Design review of a nanobody against a glutaredoxin domain-containing protein

The target was a glutaredoxin domain-containing protein from Saccharomycetaceae: MVSQETINHVKDLINEKDVFVASKSYCPYSKAALNTLFTELNVPTSKALVLQVNQLPEGSDIQDALLELTGQRTVPNIYIKGKHIGGNDDLQILKQSGKLEKLLEGILE

The starting nanobody, numbered sequentially and not by an antibody scheme: QVQLQESGGGLVQPGGSLRLSCAASGSKVRISLWGWYRQPPGKQREWVATIYYKGSTVYADSVKGRFAISRDNAKNTVYLQMNDLKPEDTAVYYCNAFYGIGMSWGQGTQVTVSS

This is the structural model for those sequences.
Amino acid sequence: MVSQETINHVKDLINEKDVFVASKSYCPYSKAALNTLFTELNVPTSKALVLQVNQLPEGSDIQDALLELTGQRTVPNIYIKGKHIGGNDDLQILKQSGKLEKLLEGILE
Amino acid sequence: QVQLQESGGGLVQPGGSLRLSCAASGSKVRISLWGWYRQPPGKQREWVATIYYKGSTVYADSVKGRFAISRDNAKNTVYLQMNDLKPEDTAVYYCNAFYGIGMSWGQGTQVTVSS
């Protein structure tokens, strides 16, 4: 059960930076998404918030709030400019089509 | 790696106040978010409060109106002002800090609220 306060907290987290990723440190799909954003495309780390939800006591509550907001509980769970992108498969589709770089316009140095 | 050190814990009577501090060291690190957490005896660590880069705050229901989180960006320090303390607030208090895409935990400071 997810409180409205937790939902509001997660909305604030999503909008704190230009890029938000809920991740688990051991998850290969989370690692792949982070590599695409921060190594391949060089999103500045100063413009991103990454939560390793397996390392936070409120991590499961955060995932429950993301499920309520988006229908997705799984990691990686990705937002860019406050818009829900989805998981790693969704991110890679945007990258392959060239739309990811367009979406990141103004974020990339 | 950012290193965090809490201070300000101690023994206090119910109704009393304490102010916790947490300072970051490890070069010239820019902290984005700070959090306070606590681990009561025999329980798992739980979230208490978060302060965002721009200064807005959010609190767990159990501490709303009694605790205030603040930050001093020049000193890379976060504070937790704890008022109207109750025996249920007895715990080891931990800070964490987000920097780049990473996060670090402090070592903890004991707060004991007892007659």

All structures and binding outcomes here were computed, and none was tested by experiment.

1. The first design swapped the binder's serine 32 to aspartate, tyrosine 52 to serine, lysine 54 to serine and methionine 103 to glutamine. Tyr52, in CDR2, had hydrogen-bonded to target His9 and lain against Asp12, Leu13 and Glu16 on the same helix. Ser32 had only brushed target Lys17, Met103 had grazed target Gln55 and Leu56, and Lys54 had no lasting partner. Compared with the starting nanobody, the set was predicted to enhance affinity. Asp32 formed a salt bridge with target Lys17, both new serines hydrogen-bonded to target Glu16, and Gln103 bonded to target Gln55. Binder Ser56 gained bonds to target His9, while Leu33 moved from target Glu16 and Leu49 to Leu13. Better polar pairing probably helped, though no single swap could be credited from this design alone. It became the baseline.

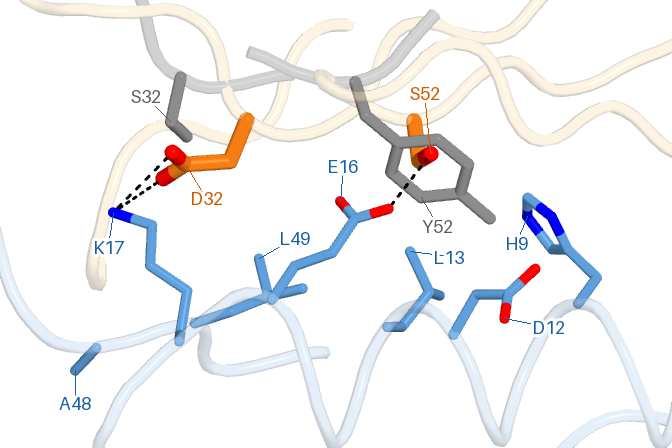
Tyrosine 52 to serine and serine 32 to aspartate near target His9, Glu16 and Lys17, with old side chains gray, new ones orange and target residues blue. Dashes in these pictures mark polar contacts in a single prediction; some don't hold up in repeat predictions, and the text doesn't count them.

2. Leucine 33 to asparagine changed a CDR1 residue that had rested against target Leu13. The prediction was a far worse binder. Asn33 still met that leucine, but binder Ser56 no longer packed against target Asp12. A polar amide was probably a poor partner for a hydrophobic side chain.

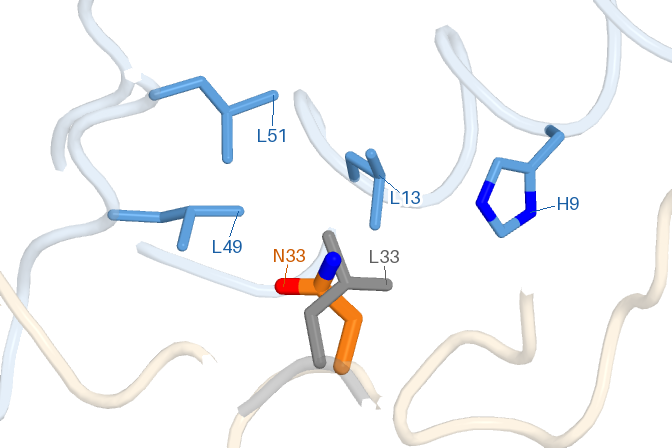
Leucine 33 to asparagine, with target Leu13, Leu49 and Leu51.

3. This design combined leucine 33 to proline, serine 56 to alanine, glycine 100 to threonine and isoleucine 101 to phenylalanine. Leu33 had touched target Leu13, and Ser56 had bonded to target His9 and Asp12. In CDR3, Gly100 had made a backbone-to-backbone hydrogen bond with target Val50, and Ile101 had nestled against target Phe38, Thr45 and Val50. With these swaps included, the binder was expected to fall far short of the baseline. No reliable bound arrangement emerged, so contacts could not identify the cause.

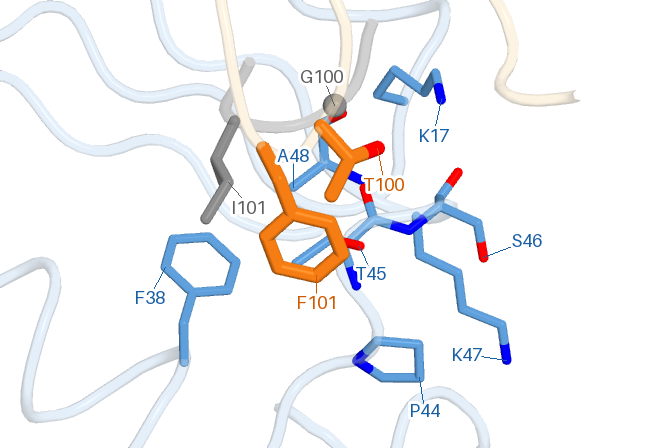
Isoleucine 101 to phenylalanine and glycine 100 to threonine, overlaid on the baseline's pose near target Phe38, Thr45 and Ala48.

4. Phenylalanine 98 to isoleucine replaced a CDR3 ring that had lain on target Leu49, Leu51 and Leu56. The swap was predicted to raise affinity over the baseline. Ile98 kept the latter two leucines, and a few contacts in the other loops lapsed, so added contact did not explain the gain. A compact, branched side chain may have fitted this hydrophobic patch more easily. The swap was carried forward.

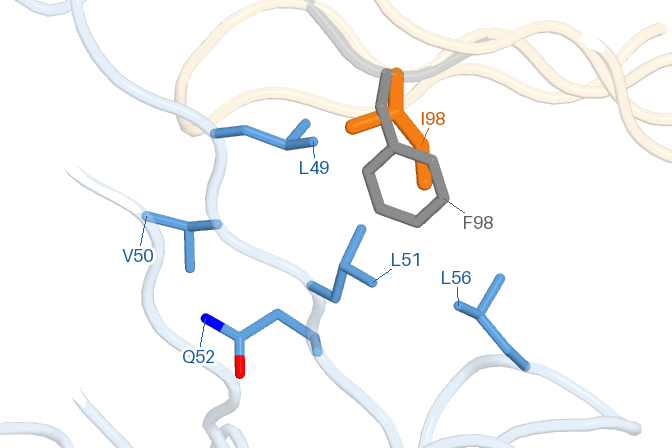
Phenylalanine 98 to isoleucine, with target Leu49, Leu51 and Leu56.

5. Isoleucine 101 to histidine altered the side chain seated against target Phe38, Thr45 and Val50. The computed result was a worse binder. His101 retained target Phe38 and Val50 but lost Thr45, and its flat, polar ring probably suited this largely nonpolar site less well.

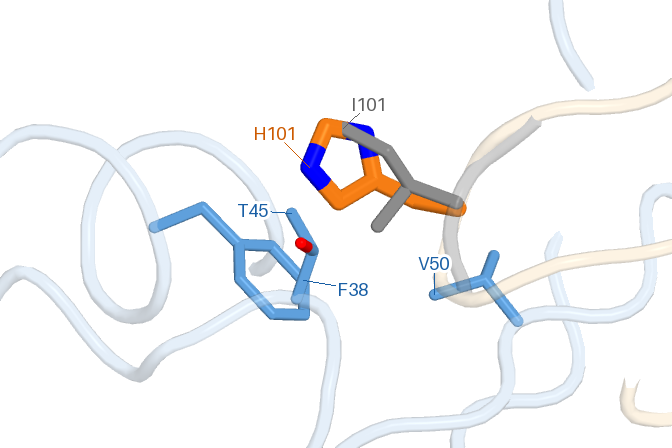
Isoleucine 101 to histidine, with target Phe38, Thr45 and Val50.

6. Serine 54 to lysine came with isoleucine 98 to threonine. Ser54 had bonded to target Glu16, and Ile98 had touched target Leu51 and Leu56. With both included, the binder was expected to track the baseline closely. Lys54 leaned on target Glu16, Thr98 shifted to target Leu49, and binder Asp32, Thr50 and Tyr53 regained contacts with target Lys17, His9 and Glu16, respectively. Gains and losses may have balanced, and neither swap was kept.

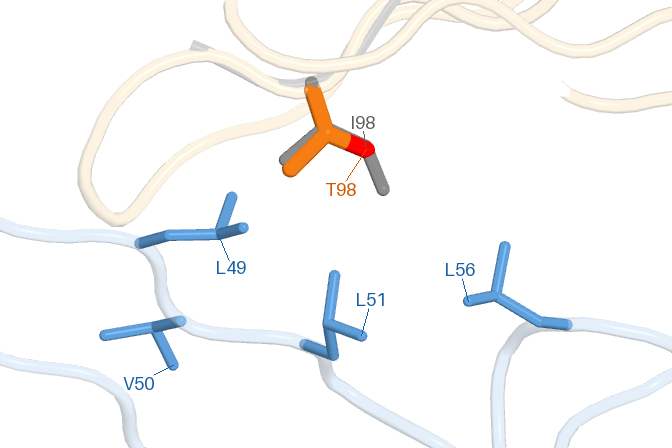
Isoleucine 98 to threonine, with target Leu49, Leu51 and Leu56.

7. Glycine 100 to leucine added a side chain where the binder's backbone had paired with that of target Val50. It was predicted to reduce affinity sharply. Leu100 lay against target Thr45 and Ser46, the backbone bond disappeared, and binder Ile98 lost target Leu51 and Leu56. The added bulk probably displaced CDR3 from the target strand.

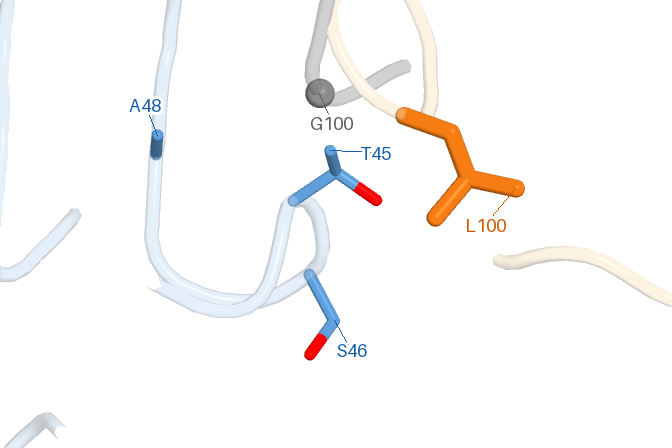
Glycine 100 to leucine, with target Thr45, Ser46 and Ala48.

8. Serine 56 to histidine changed a CDR2 residue that had hydrogen-bonded to target His9 and Asp12. The modelled outcome was weaker binding. His56 kept only a bond to the aspartate, suggesting that the small serine was better shaped to bridge the two helix residues.

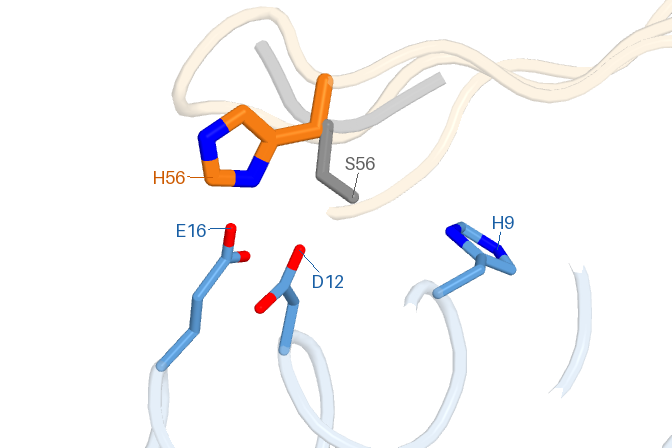
Serine 56 to histidine, with target His9, Asp12 and Glu16.

9. Serine 52 to tyrosine restored the starting residue where serine had bonded to target Glu16. Carrying this swap, the binder was expected to underperform the baseline by a wide margin. Tyr52 bonded to target His9 and covered Asp12 and Leu13 beside it, but binder Ser54 lost its bond to target Glu16, and Ser56 lost those to target His9 and Asp12. Despite its own contacts, the ring apparently crowded out a more valuable polar network.

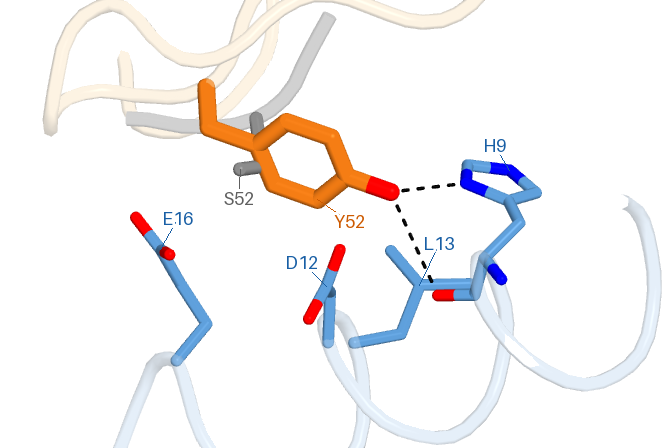
Serine 52 to tyrosine, with target His9, Asp12, Leu13 and Glu16.

10. Tyrosine 53 to serine was paired with glycine 100 to threonine. Tyr53 had skimmed target Glu16, and Gly100 had held the backbone of target Val50. The pair was predicted to lower affinity greatly. Ser53 remained peripheral, while Thr100 traded the backbone bond for contact with target Thr45, which binder Ile101 lost. The resemblance to design 7 made position 100 the likelier cause.

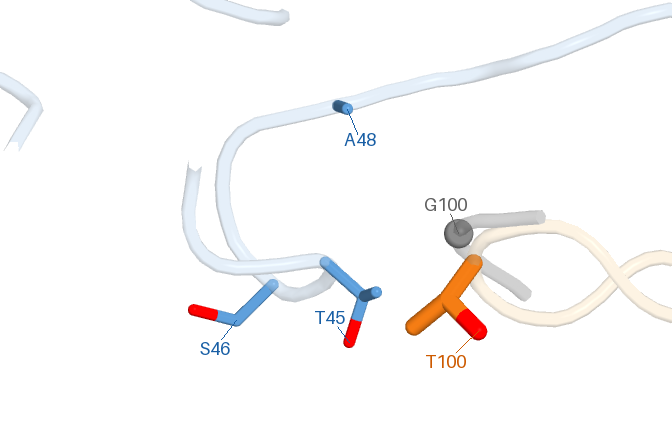
Glycine 100 to threonine, with target Thr45, Ser46 and Ala48.

11. This design swapped aspartate 32 to tryptophan, serine 52 to aspartate, serine 54 to histidine and valine 58 to serine. Asp32 had paired with target Lys17, both serines had bonded to target Glu16, and Val58 had touched target Glu5 and His9. The prediction was a much poorer binder, with no dependable placement on the target. Removing the salt bridge and setting a negative charge near target Glu16 were plausible causes, but neither was isolated.

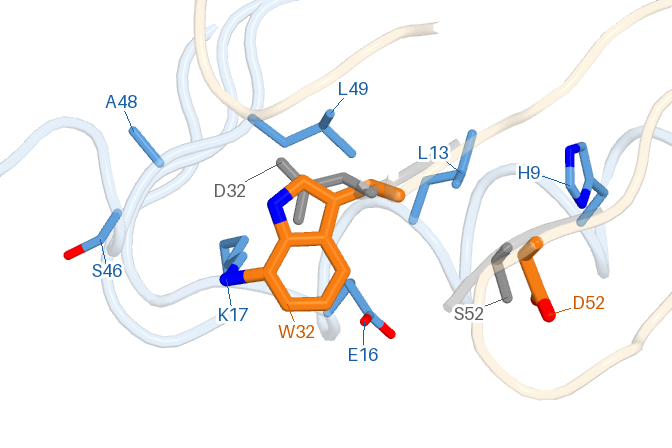
Aspartate 32 to tryptophan and serine 52 to aspartate, with target Leu13, Glu16 and Lys17.

12. Valine 58 to histidine replaced a CDR2 side chain resting on target Glu5 and His9. With it, the binder was expected to stay about level with the baseline. His58 hydrogen-bonded to target Glu5 and Asp12 and touched target Asn8 and His9. However, binder Ser56 lost its bond to target His9, and Ile98 lost target Leu51. The new contacts seemingly only made up for the old, and the swap was not kept.

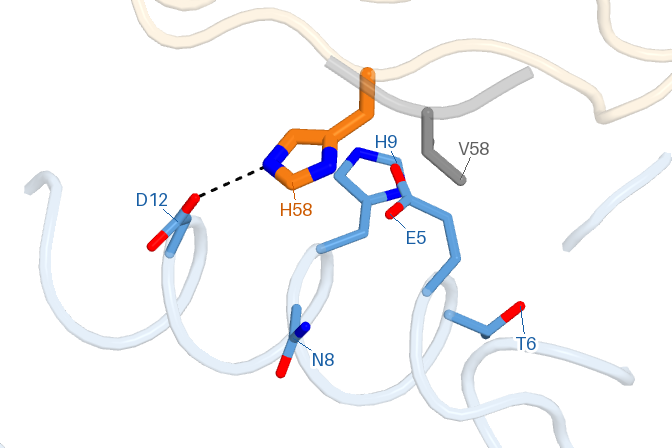
Valine 58 to histidine, with target Glu5, Asn8, His9 and Asp12.

13. Glycine 100 to valine changed the backbone partner of target Val50. Relative to the baseline, it was predicted to cut affinity severely. The complex could not be modelled with confidence, but the result fitted the inference that this position had little room for a side chain.

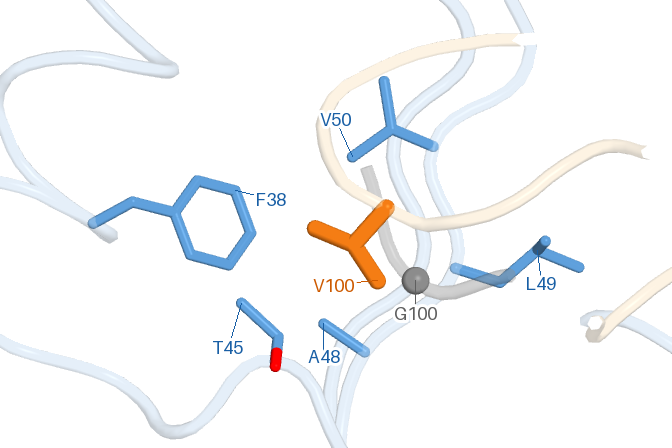
Glycine 100 to valine, with target Thr45, Ala48 and Val50.

14. Serine 52 to tyrosine, serine 54 to aspartate, isoleucine 98 to phenylalanine and glutamine 103 to phenylalanine came together. The serines had bonded to target Glu16, Ile98 had met target Leu51 and Leu56, and Gln103 had bonded to target Gln55. The computed result was a far worse binder whose position remained uncertain. Tyr52 and Phe98 had each been disfavored in single comparisons, and Asp54 may have repelled target Glu16.

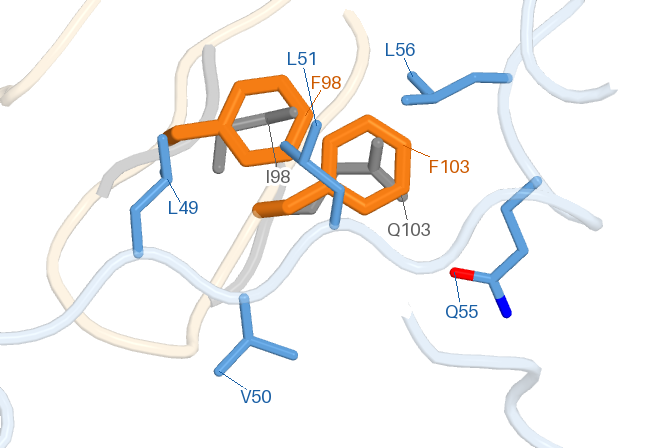
Isoleucine 98 and glutamine 103, each to phenylalanine, with target Leu51, Gln55 and Leu56.

15. This design swapped threonine 50 to alanine, serine 54 to tyrosine, isoleucine 98 to leucine and glutamine 103 to histidine. Thr50 had grazed target His9 and Glu58, Ser54 had bonded to target Glu16, Ile98 had touched target Leu51 and Leu56, and Gln103 had bonded to target Gln55. With this set, the binder was expected to trail the baseline badly. All four new residues made only glancing contact, although binder Ser52 and Tyr53 gained bonds to target Asp12 and Glu16, respectively. Loosening CDR2 and CDR3 together probably outweighed those gains.

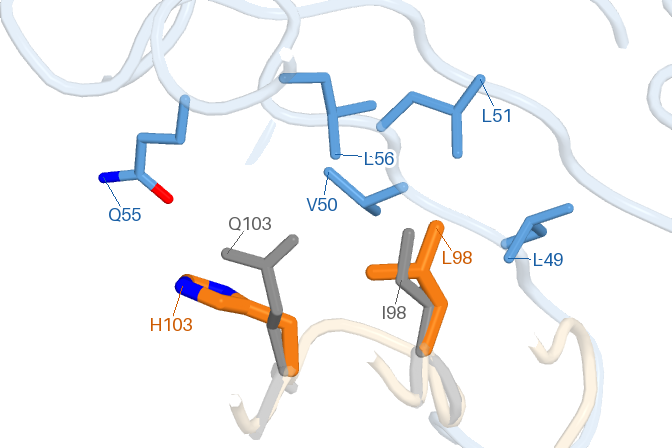
Isoleucine 98 to leucine and glutamine 103 to histidine, with target Leu49, Leu51 and Gln55.

16. Serine 56 to histidine was joined by glycine 100 to valine. Ser56 had bridged target His9 and Asp12, and Gly100 had bonded to target Val50. Together the swaps were predicted to reduce affinity greatly. No trustworthy complex emerged, as with Val100 alone, which was probably enough to explain the loss.

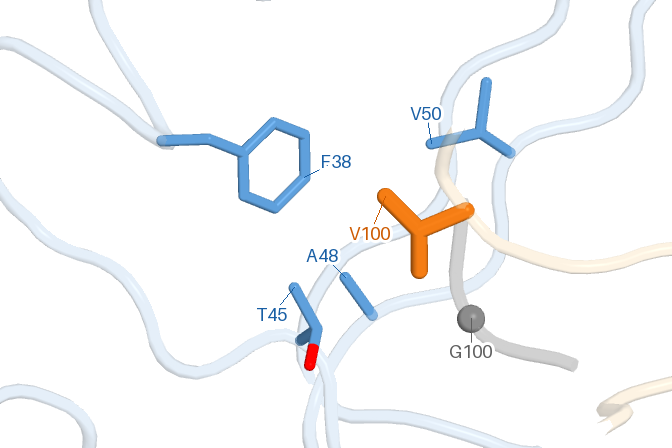
Glycine 100 to valine, with target Phe38, Thr45 and Val50.

17. Serine 52 to tyrosine and serine 54 to lysine replaced two hydrogen-bond partners of target Glu16. The modelled outcome was much weaker binding. Tyr52 again lay across target His9, Asp12 and Leu13, Lys54 found no stable partner, and binder Ser56 lost its hold on target Asp12. Designs 6 and 9 pointed to the tyrosine as the main cause.

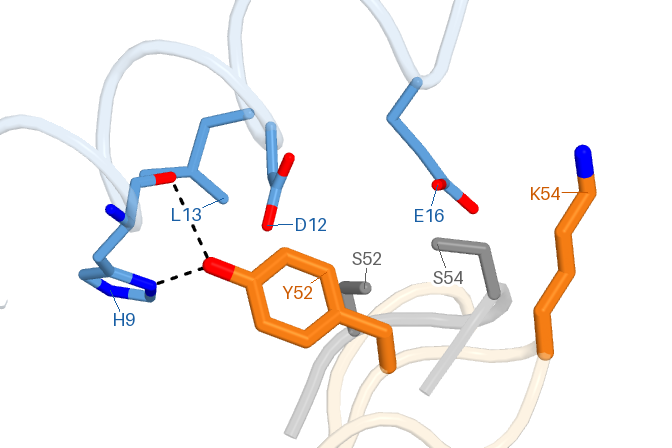
Serine 52 to tyrosine and serine 54 to lysine, with target His9, Asp12 and Glu16.

18. This design combined aspartate 32 to glycine, leucine 33 to asparagine, serine 52 to alanine and threonine 57 to alanine. The first three had engaged target Lys17, Leu13 and Glu16, respectively, while Thr57 had brushed target Glu5 and His9. With these included, the binder was expected to fall well below the baseline. Its placement was too uncertain to read contacts. Asn33 had already been costly alone, and removing a charge and a bonding hydroxyl may have added to the damage.

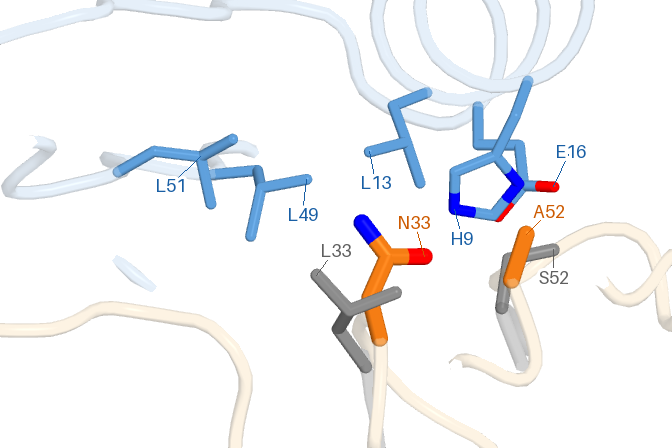
Leucine 33 to asparagine and serine 52 to alanine, overlaid on the baseline's pose near target Leu13, Glu16 and Leu49.

19. Valine 58 to alanine came with tyrosine 99 to tryptophan. Val58 had rested on target Glu5 and His9, while Tyr99, in CDR3, had no consistent target contact. The pair was predicted to enhance affinity over the baseline. Ala58 kept both partners, and Trp99 likewise made no lasting contact. Binder Thr50 gained a hydrogen bond to target His9, and Asp32 packed against target Lys17 again. The smaller alanine may have let CDR2 settle against the helix, or tryptophan may have steadied CDR3, but their effects were not separated. Both were kept.

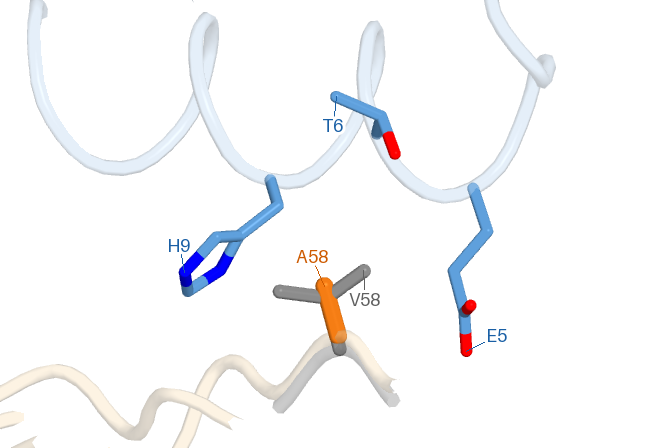
Valine 58 to alanine, with target Glu5, Thr6 and His9.

Design 19 was the best overall and was predicted to bind far better than the start. It carried Asp32, Ser52, Ser54, Ala58, Ile98, Trp99 and Gln103: QVQLQESGGGLVQPGGSLRLSCAASGSKVRIDLWGWYRQPPGKQREWVATISYSGSTAYADSVKGRFAISRDNAKNTVYLQMNDLKPEDTAVYYCNAIWGIGQSWGQGTQVTVSS

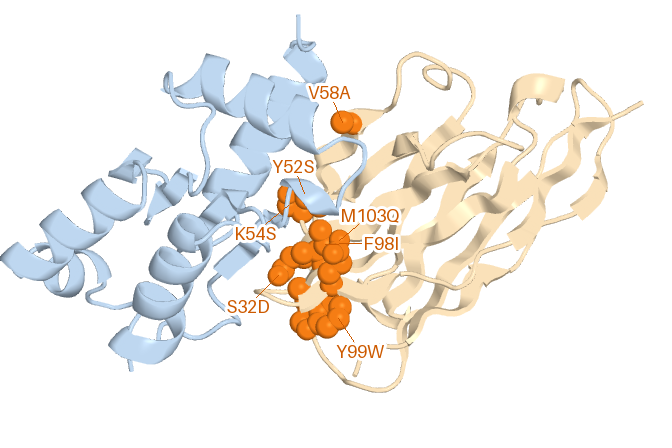
The final complex, with the target pale blue, the binder pale orange and side chains that differ from the start as orange spheres.

Along the target's helix, the predictions favored small binder residues: serines at 52 and 54 bonding to target Glu16, Ser56 bridging target His9 and Asp12, and Thr50 and Ala58 beside target His9. Position 58 also tolerated histidine. In CDR1, they favored hydrophobic Leu33 against target Leu13 and, though it was never tested alone, acidic Asp32 opposite target Lys17.

In CDR3, the predictions favored Gly100 for backbone pairing with target Val50, flanked by compact, branched Ile98 on target Leu51 and Leu56 and nonpolar Ile101 against target Phe38. Gln103 supplied a bond to target Gln55. Framework Tyr37 and Trp47, never varied, met the target loop around Glu58. The swaps to avoid for predicted affinity were a side chain added at 100, tyrosine at 52 and asparagine at 33, followed by histidine at 56 or 101.